The target is a bacterial winged helix DNA-binding protein.

Target sequence: MAKYDFDKIIHERARLLILIYLASSNQQKVSFTDLKENLDMTSGNLSVQLTNLEQAGYIRSQKSFQSKKPVTNVSLTPEGVAALKKYMLEMEALINTFKNLEP

Starting binder: SEKEKIKEALKEAKEIYAEGKKVLKELQEGEEGAVEKGKKVIAKMQKMLRELLVLVYKEAYGEELADDELEGADVLDMLIAAVEKLKKKQQ

In silico complex, binder last:
Amino acid sequence: MAKYDFDKIIHERARLLILIYLASSNQQKVSFTDLKENLDMTSGNLSVQLTNLEQAGYIRSQKSFQSKKPVTNVSLTPEGVAALKKYMLEMEALINTFKNLEP
Amino acid sequence: SEKEKIKEALKEAKEIYAEGKKVLKELQEGEEGAVEKGKKVIAKMQKMLRELLVLVYKEAYGEELADDELEGADVLDMLIAAVEKLKKKQQ
Repeated sequence: MAKYDFDKIIHERARLLILIYLASSNQQKVSFTDLKENLDMTSGNLSVQLTNLEQAGYIRSQKSFQSKKPVTNVSLTPEGVAALKKYMLEMEALINTFKNLEP
Repeated sequence: SEKEKIKEALKEAKEIYAEGKKVLKELQEGEEGAVEKGKKVIAKMQKMLRELLVLVYKEAYGEELADDELEGADVLDMLIAAVEKLKKKQQ
């Protein structure tokens, strides 16, 4: 733990996938339905993961209307972007540490 | 040998990480199929971390990681602990 401090909220497989997908959207709004379908998640599981990410401050949810239907849109916060970048850098550093363990 | 297996796993982990950075760029550019590539890279990395844990644990502690411990493991925490243990042995 002393050398690495991986964010356990980000390390979870579903949440990591959500964050990577949102980061790829170039700040465009991503709907709950888009996330569910593209990531092949149930509505219940996706809702739980988004709640965890929002409580951590890494995403923001906003209700709106699209073609007169209610839509929940999700986006990364600046804090979420920074946390994801930090996570990726720590993973790279861990992999480099393994190189030093080879004789 | 076990040391050779660790070498191959480390080489593969480096390649998977590089693939991940490439896929992230493809996702940011909106390339078709990038989401599916991203899912595969995440799965490959998580599988590789489990394989590294088994190998590094054996080298660090001199014993096999039990199957029930691996099944319930926080792979990343255990891998970090095993890496730190091994670094102390090699100092």

All structures and binding effects here are computed, not measured.

Here Y17L+L24M+Q28K is examined, and predicted binding is enhanced. Binder Leu17 keeps the tyrosine's packing on target Glu92 and Ile95 but gives up its hydrogen bonds. Met24 reaches target Met88, where leucine had no steady contact, and Lys28 lies against target Ser24 instead of bonding to Asn26. Methionine's longer reach may help, though no mutation is isolated. This mutant becomes the template.

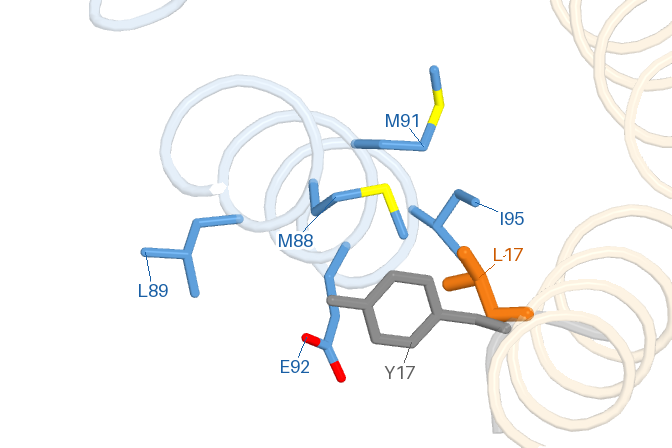
Y17L near target Met88, Glu92 and Ile95, with the old side chain gray, the new one orange and target residues blue. These views use one predicted model apiece and draw its polar contacts as dashes; the description keeps to bonds found in a majority of the models.

My expectation from the model is that L27H+V35D+E84D greatly weakens binding. No reliable complex emerges. In the template, Leu27 and Val35 both rest on target Tyr21, while Glu84 only grazes the target. Putting polar groups against that ring is the likely cost, and the template stays.

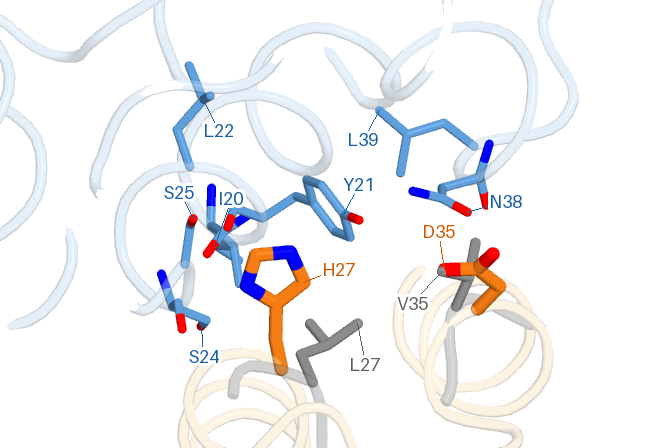
L27H and V35D overlaid on the template's pose, near target Tyr21, Asn38 and Leu39.

Binding after L17E+L76E+L86Y is predicted to be much weaker, with no dependable pose. Binder Glu17 would face the like charge of target Glu92, and Glu76 would bring a carboxylate to target Phe6 and His11, where leucine packed. Either could be damaging; Leu86 had no steady contact to lose.

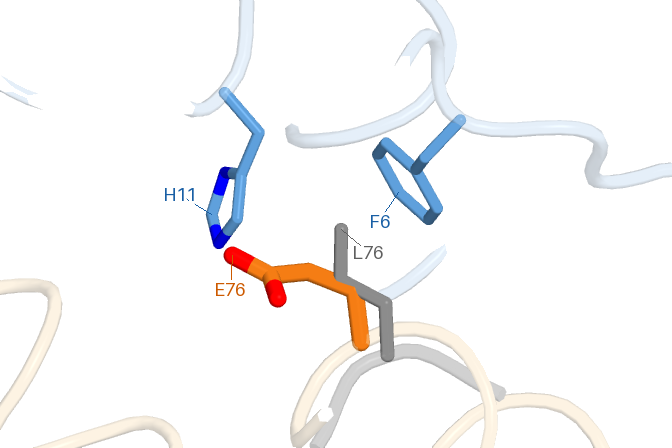
L76E overlaid on the template's pose, beside target Phe6 and His11.

After M24L+A43K+L76A, the binder is expected to show a large loss in affinity, and the model cannot place it with confidence. Alanine probably leaves a gap at target Phe6 and His11, leucine may fall short of target Met88, and Lys43 would sit near the positive target Arg13.

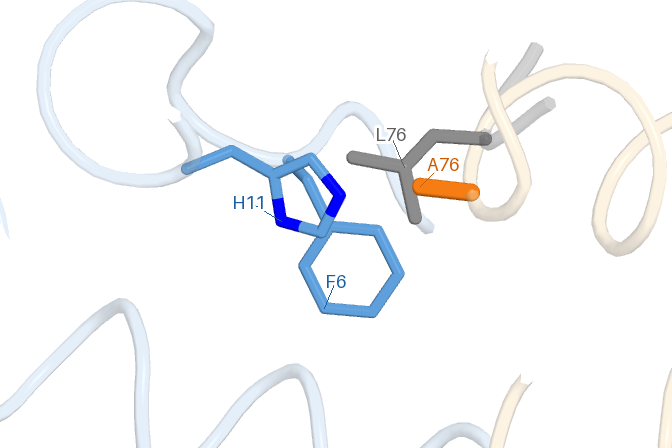
L76A beside target Phe6 and His11.

Here M24F+K28R+E84K is examined, and predicted binding is essentially unaffected. Phe24 trades target Met88 for Ala23 and Ser24, Arg28 lies on target Ser24 as lysine did, and Lys84 touches target Met1. These look like even exchanges, and the template is retained.

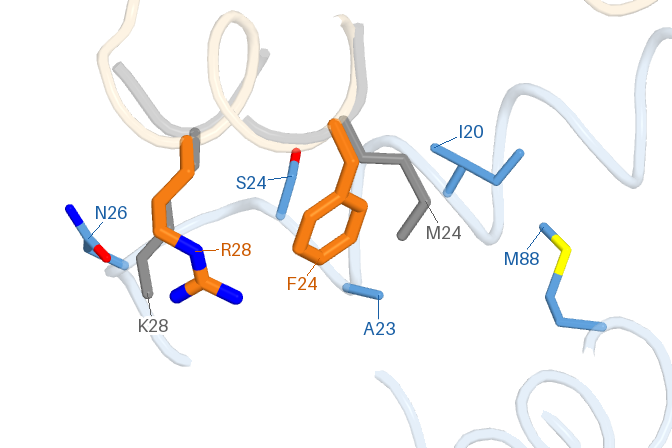
K28R and M24F among target Ile20, Ala23, Ser24 and Met88.

The prediction is that K28E+D77E+V83I sharply weakens binding. In the template, Lys28 contacts target Ser24, Asp77 pairs with target Lys8, and Val83 packs on target Phe98. Only the first mutation changes charge, but with no trustworthy pose, the contacts cannot identify the cause.

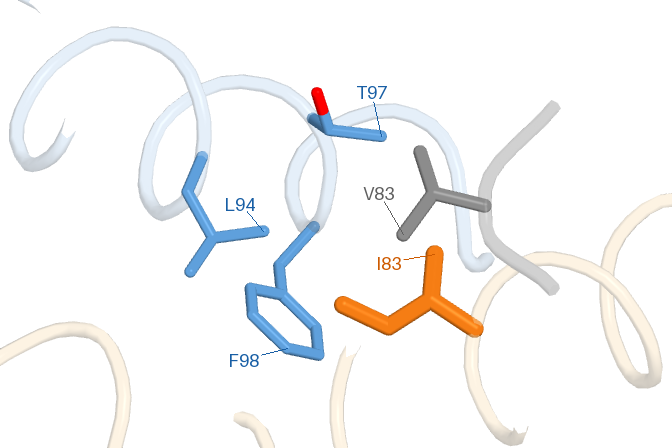
V83I near target Leu94, Thr97 and Phe98.

Binding after K39L+I42H+L49V is computed to be far weaker, again without a settled pose. Leucine cannot make the side-chain hydrogen bond that binder Lys39 offers the backbone of target Leu39. His42 brings polarity to target Leu16 and Leu17, and Val49 shortens the reach toward target Met91. All three could contribute.

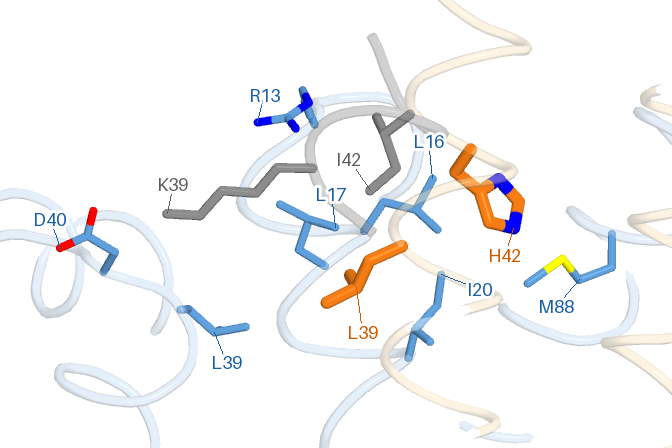
I42H and K39L near target Arg13, Leu16, Leu17 and Leu39.

After V35R+L49F+L76F, the modelled binder loses much of its affinity and has no convincing placement. Arg35 puts a long, charged side chain where valine met target Tyr21 and Leu39. The phenylalanines may crowd sites that leucines filled, at target Met91 and at Phe6 and His11.

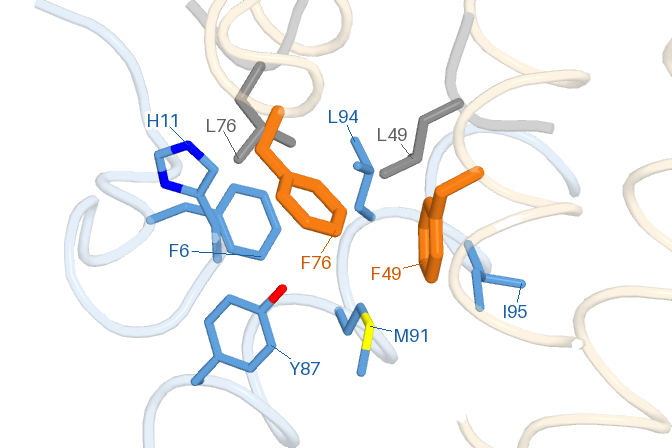
L76F and L49F near target Phe6, His11 and Met91.

Here G38L+V83L+K87Q is examined, and predicted binding is greatly enhanced. Binder Leu38 packs on target Leu17 and Ile20, where glycine had no side chain to offer. Leu83 keeps target Phe98 and adds Thr97, which Gln87 only brushes where lysine had packed. Covering more nonpolar surface plausibly explains the gain, though the mutations share the credit. This is the new template.

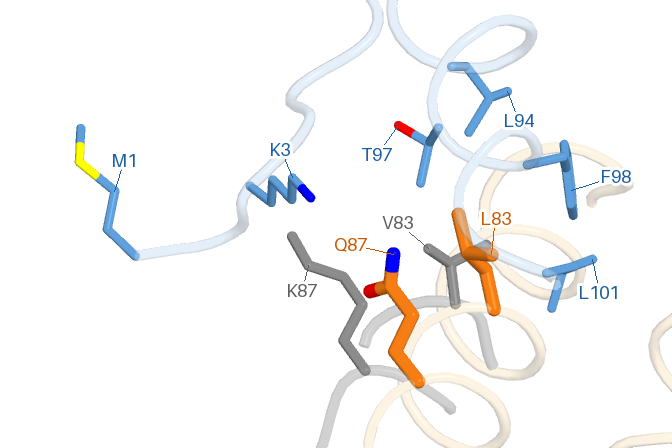
V83L and K87Q near target Thr97, Phe98 and Leu101.

My reading of the model is that L10T+Q46E strengthens binding. Thr10 stays on target Phe98 and exchanges Ile95 for Lys99. Glu46 replaces glutamine's hydrogen bonds to target Arg13 and the His11 backbone with a salt bridge to Arg13, an attractive explanation, though not isolated. Binder Leu27, Leu52 and Leu76 also pick up target Tyr21, Phe98 and Met91, respectively. Both mutations enter the template.

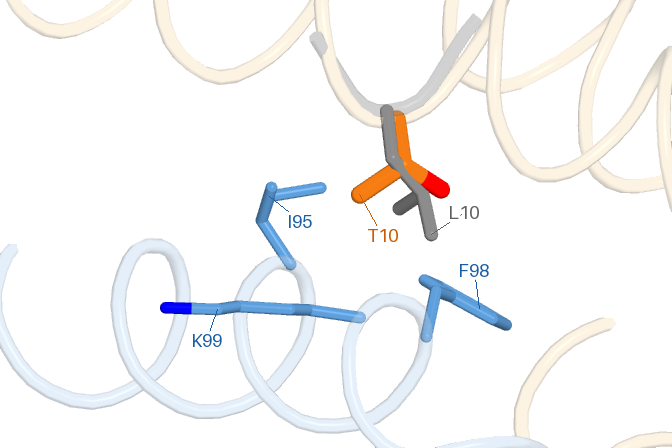
L10T beside target Ile95, Phe98 and Lys99.

Binding after A43M+D74K+L79V is predicted to be weaker. Met43 now packs on target Arg13, and Val79 touches target Leu94 as well as Phe98. However, Lys74 loses aspartate's salt bridge to target Lys8, and that charge reversal may outweigh the added packing. The template stays.

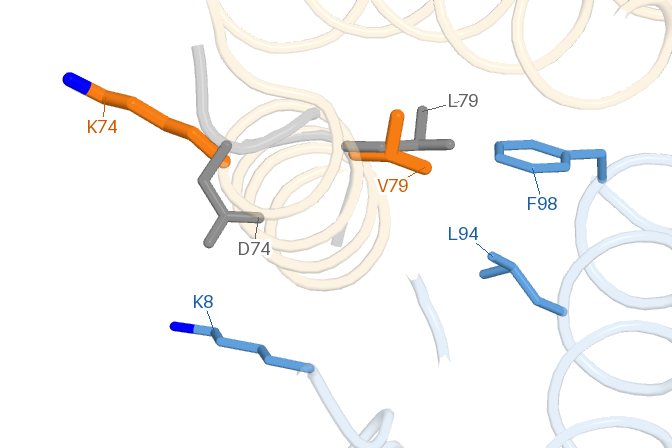
L79V and D74K with target Lys8, Leu94 and Phe98.

After M24L+K28E+E46Q, the binder is expected to show a steep drop in affinity. Leu24 only skims target Ile20 and Met88, on which methionine packed. Glu28 keeps target Ser24 but loses the backbone hydrogen bond that Lys28 makes to Asn26 in this template. Gln46 regains target His11 at the expense of the Arg13 salt bridge. This supports the earlier changes at these positions without ranking them.

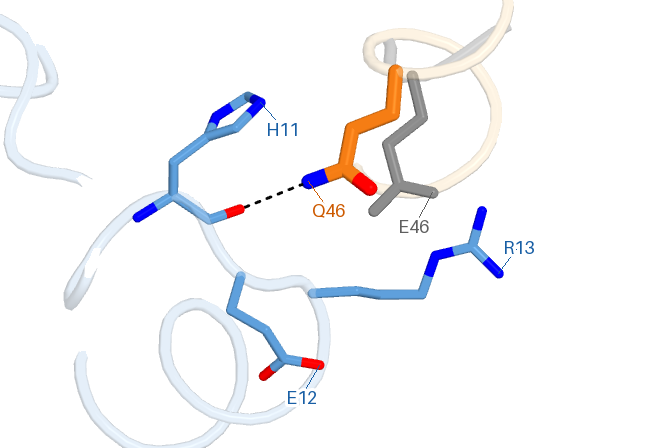
E46Q beside target His11 and Arg13.

Here M24K+V35F+K39R is examined, and predicted binding is strongly diminished. Lys24 abandons target Ile20 and Met88. Phe35 adds target Asn38, while Arg39 keeps the backbone hydrogen bond but leaves target Leu17. Binder Leu27 also loses target Tyr21, and Ile42 loses Arg13 and Leu16, suggesting that the bulkier residues unseat their neighbors.

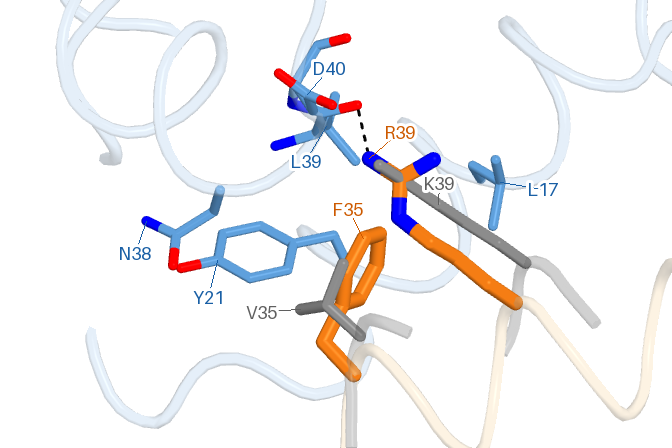
V35F and K39R near target Leu17, Tyr21, Asn38 and Leu39.

The calculation suggests that L52V+L76I+D77N weakens binding. Val52 still meets target Phe98, but binder Val56 no longer does. Ile76 holds target Phe6 and His11 while losing Met91, and neutral Asn77 forfeits the salt bridge to target Lys8. Even these conservative swaps seem to remove useful reach and charge.

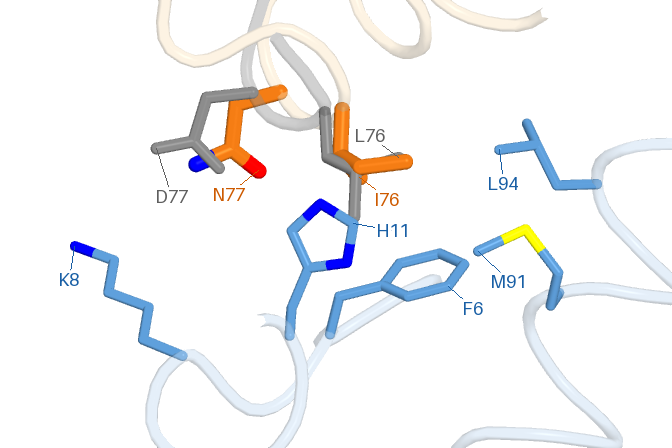
L76I and D77N near target Phe6, Lys8, His11 and Met91.

Binding after K14Y+L17Y+L79R is modelled as much weaker. Tyr14 hydrogen-bonds to target Asn96 and removes a like-charge pairing with Lys99, while binder Tyr17 recovers its bond to the target Met88 backbone. Against that, Arg79 leaves target Phe98, and binder Lys21 loses its salt bridge to target Glu92. The new hydrogen bonds apparently cannot compensate.

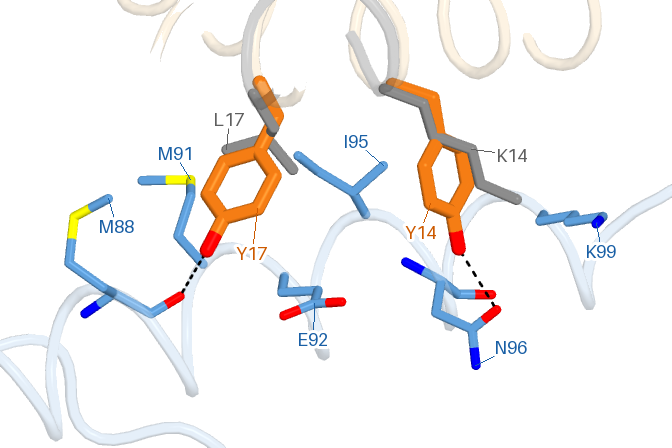
L17Y and K14Y near target Met88, Glu92, Asn96 and Lys99.

After L27N+K39Y+L79M, predicted affinity falls far below the template's. Asn27 hydrogen-bonds to target Ser24 but releases Tyr21. Tyr39 shifts the backbone hydrogen bond from target Leu39 to Asn38, and Met79 keeps target Phe98 while adding Leu94. Binder Val35 and Leu38 lose target Leu39 and Leu17, respectively, so disturbed hydrophobic packing is a reasonable suspect.

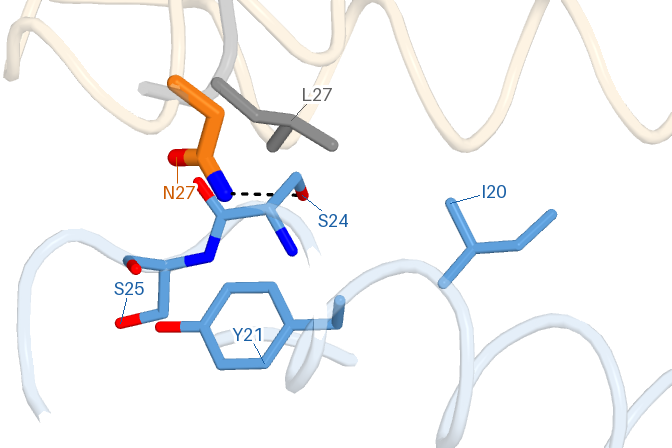
L27N near target Ile20, Tyr21 and Ser24.

Here A13V+I42M+D74E is examined, and predicted binding is severely diminished. Val13 still meets target Ile95, and Met42 keeps target Arg13, Leu16 and Leu17. Glu74 loses the target Lys8 salt bridge despite retaining its charge, and binder Val56 slips off target Phe98. These changes do not fully explain so large a drop.

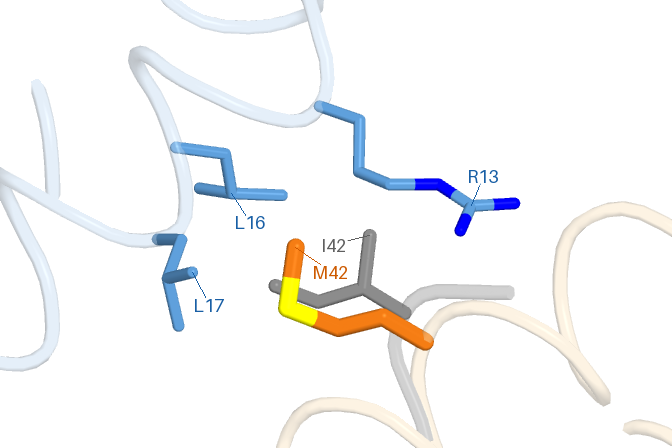
I42M against target Arg13, Leu16 and Leu17.

The best design is the template carrying L10T+Y17L+L24M+Q28K+G38L+Q46E+V83L+K87Q. It has a confidently modelled interface and is predicted to bind far better than the starting binder.

Final binder: SEKEKIKEATKEAKEILAEGKKVMKELKEGEEGAVEKLKKVIAKMEKMLRELLVLVYKEAYGEELADDELEGADVLDMLIAALEKLQKKQQ

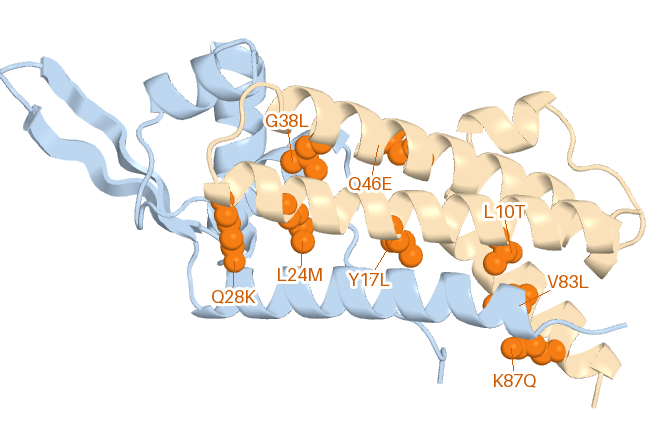
The final complex, with the target pale blue, the binder pale orange and side chains that differ from the start as orange spheres.

The predictions favor well-fitted aliphatic side chains over the target's helical surfaces. Binder Leu27, Val35, Leu38 and Ile42 cover target Leu16, Leu17, Ile20 and Tyr21, with Met24 spanning Ile20 and Met88. Binder Leu17, Leu49 and Leu76 meet target Ile95, Met91 and Phe6, while Leu52, Val56, Leu79 and Leu83 surround target Phe98. The favored polar partners are binder Glu46 for target Arg13, Asp74 and Asp77 for target Lys8, Lys21 for target Glu92, and Lys39 for the target Leu39 backbone.

Since mutations always come in groups, these preferences are inferences. The predictions argue against charged or polar groups in the hydrophobic core of the interface, aromatic bulk at binder positions 35, 39, 49 and 76, and any replacement of Leu76 tried here. They also disfavor giving up salt bridges or nonpolar packing for additional hydrogen bonds.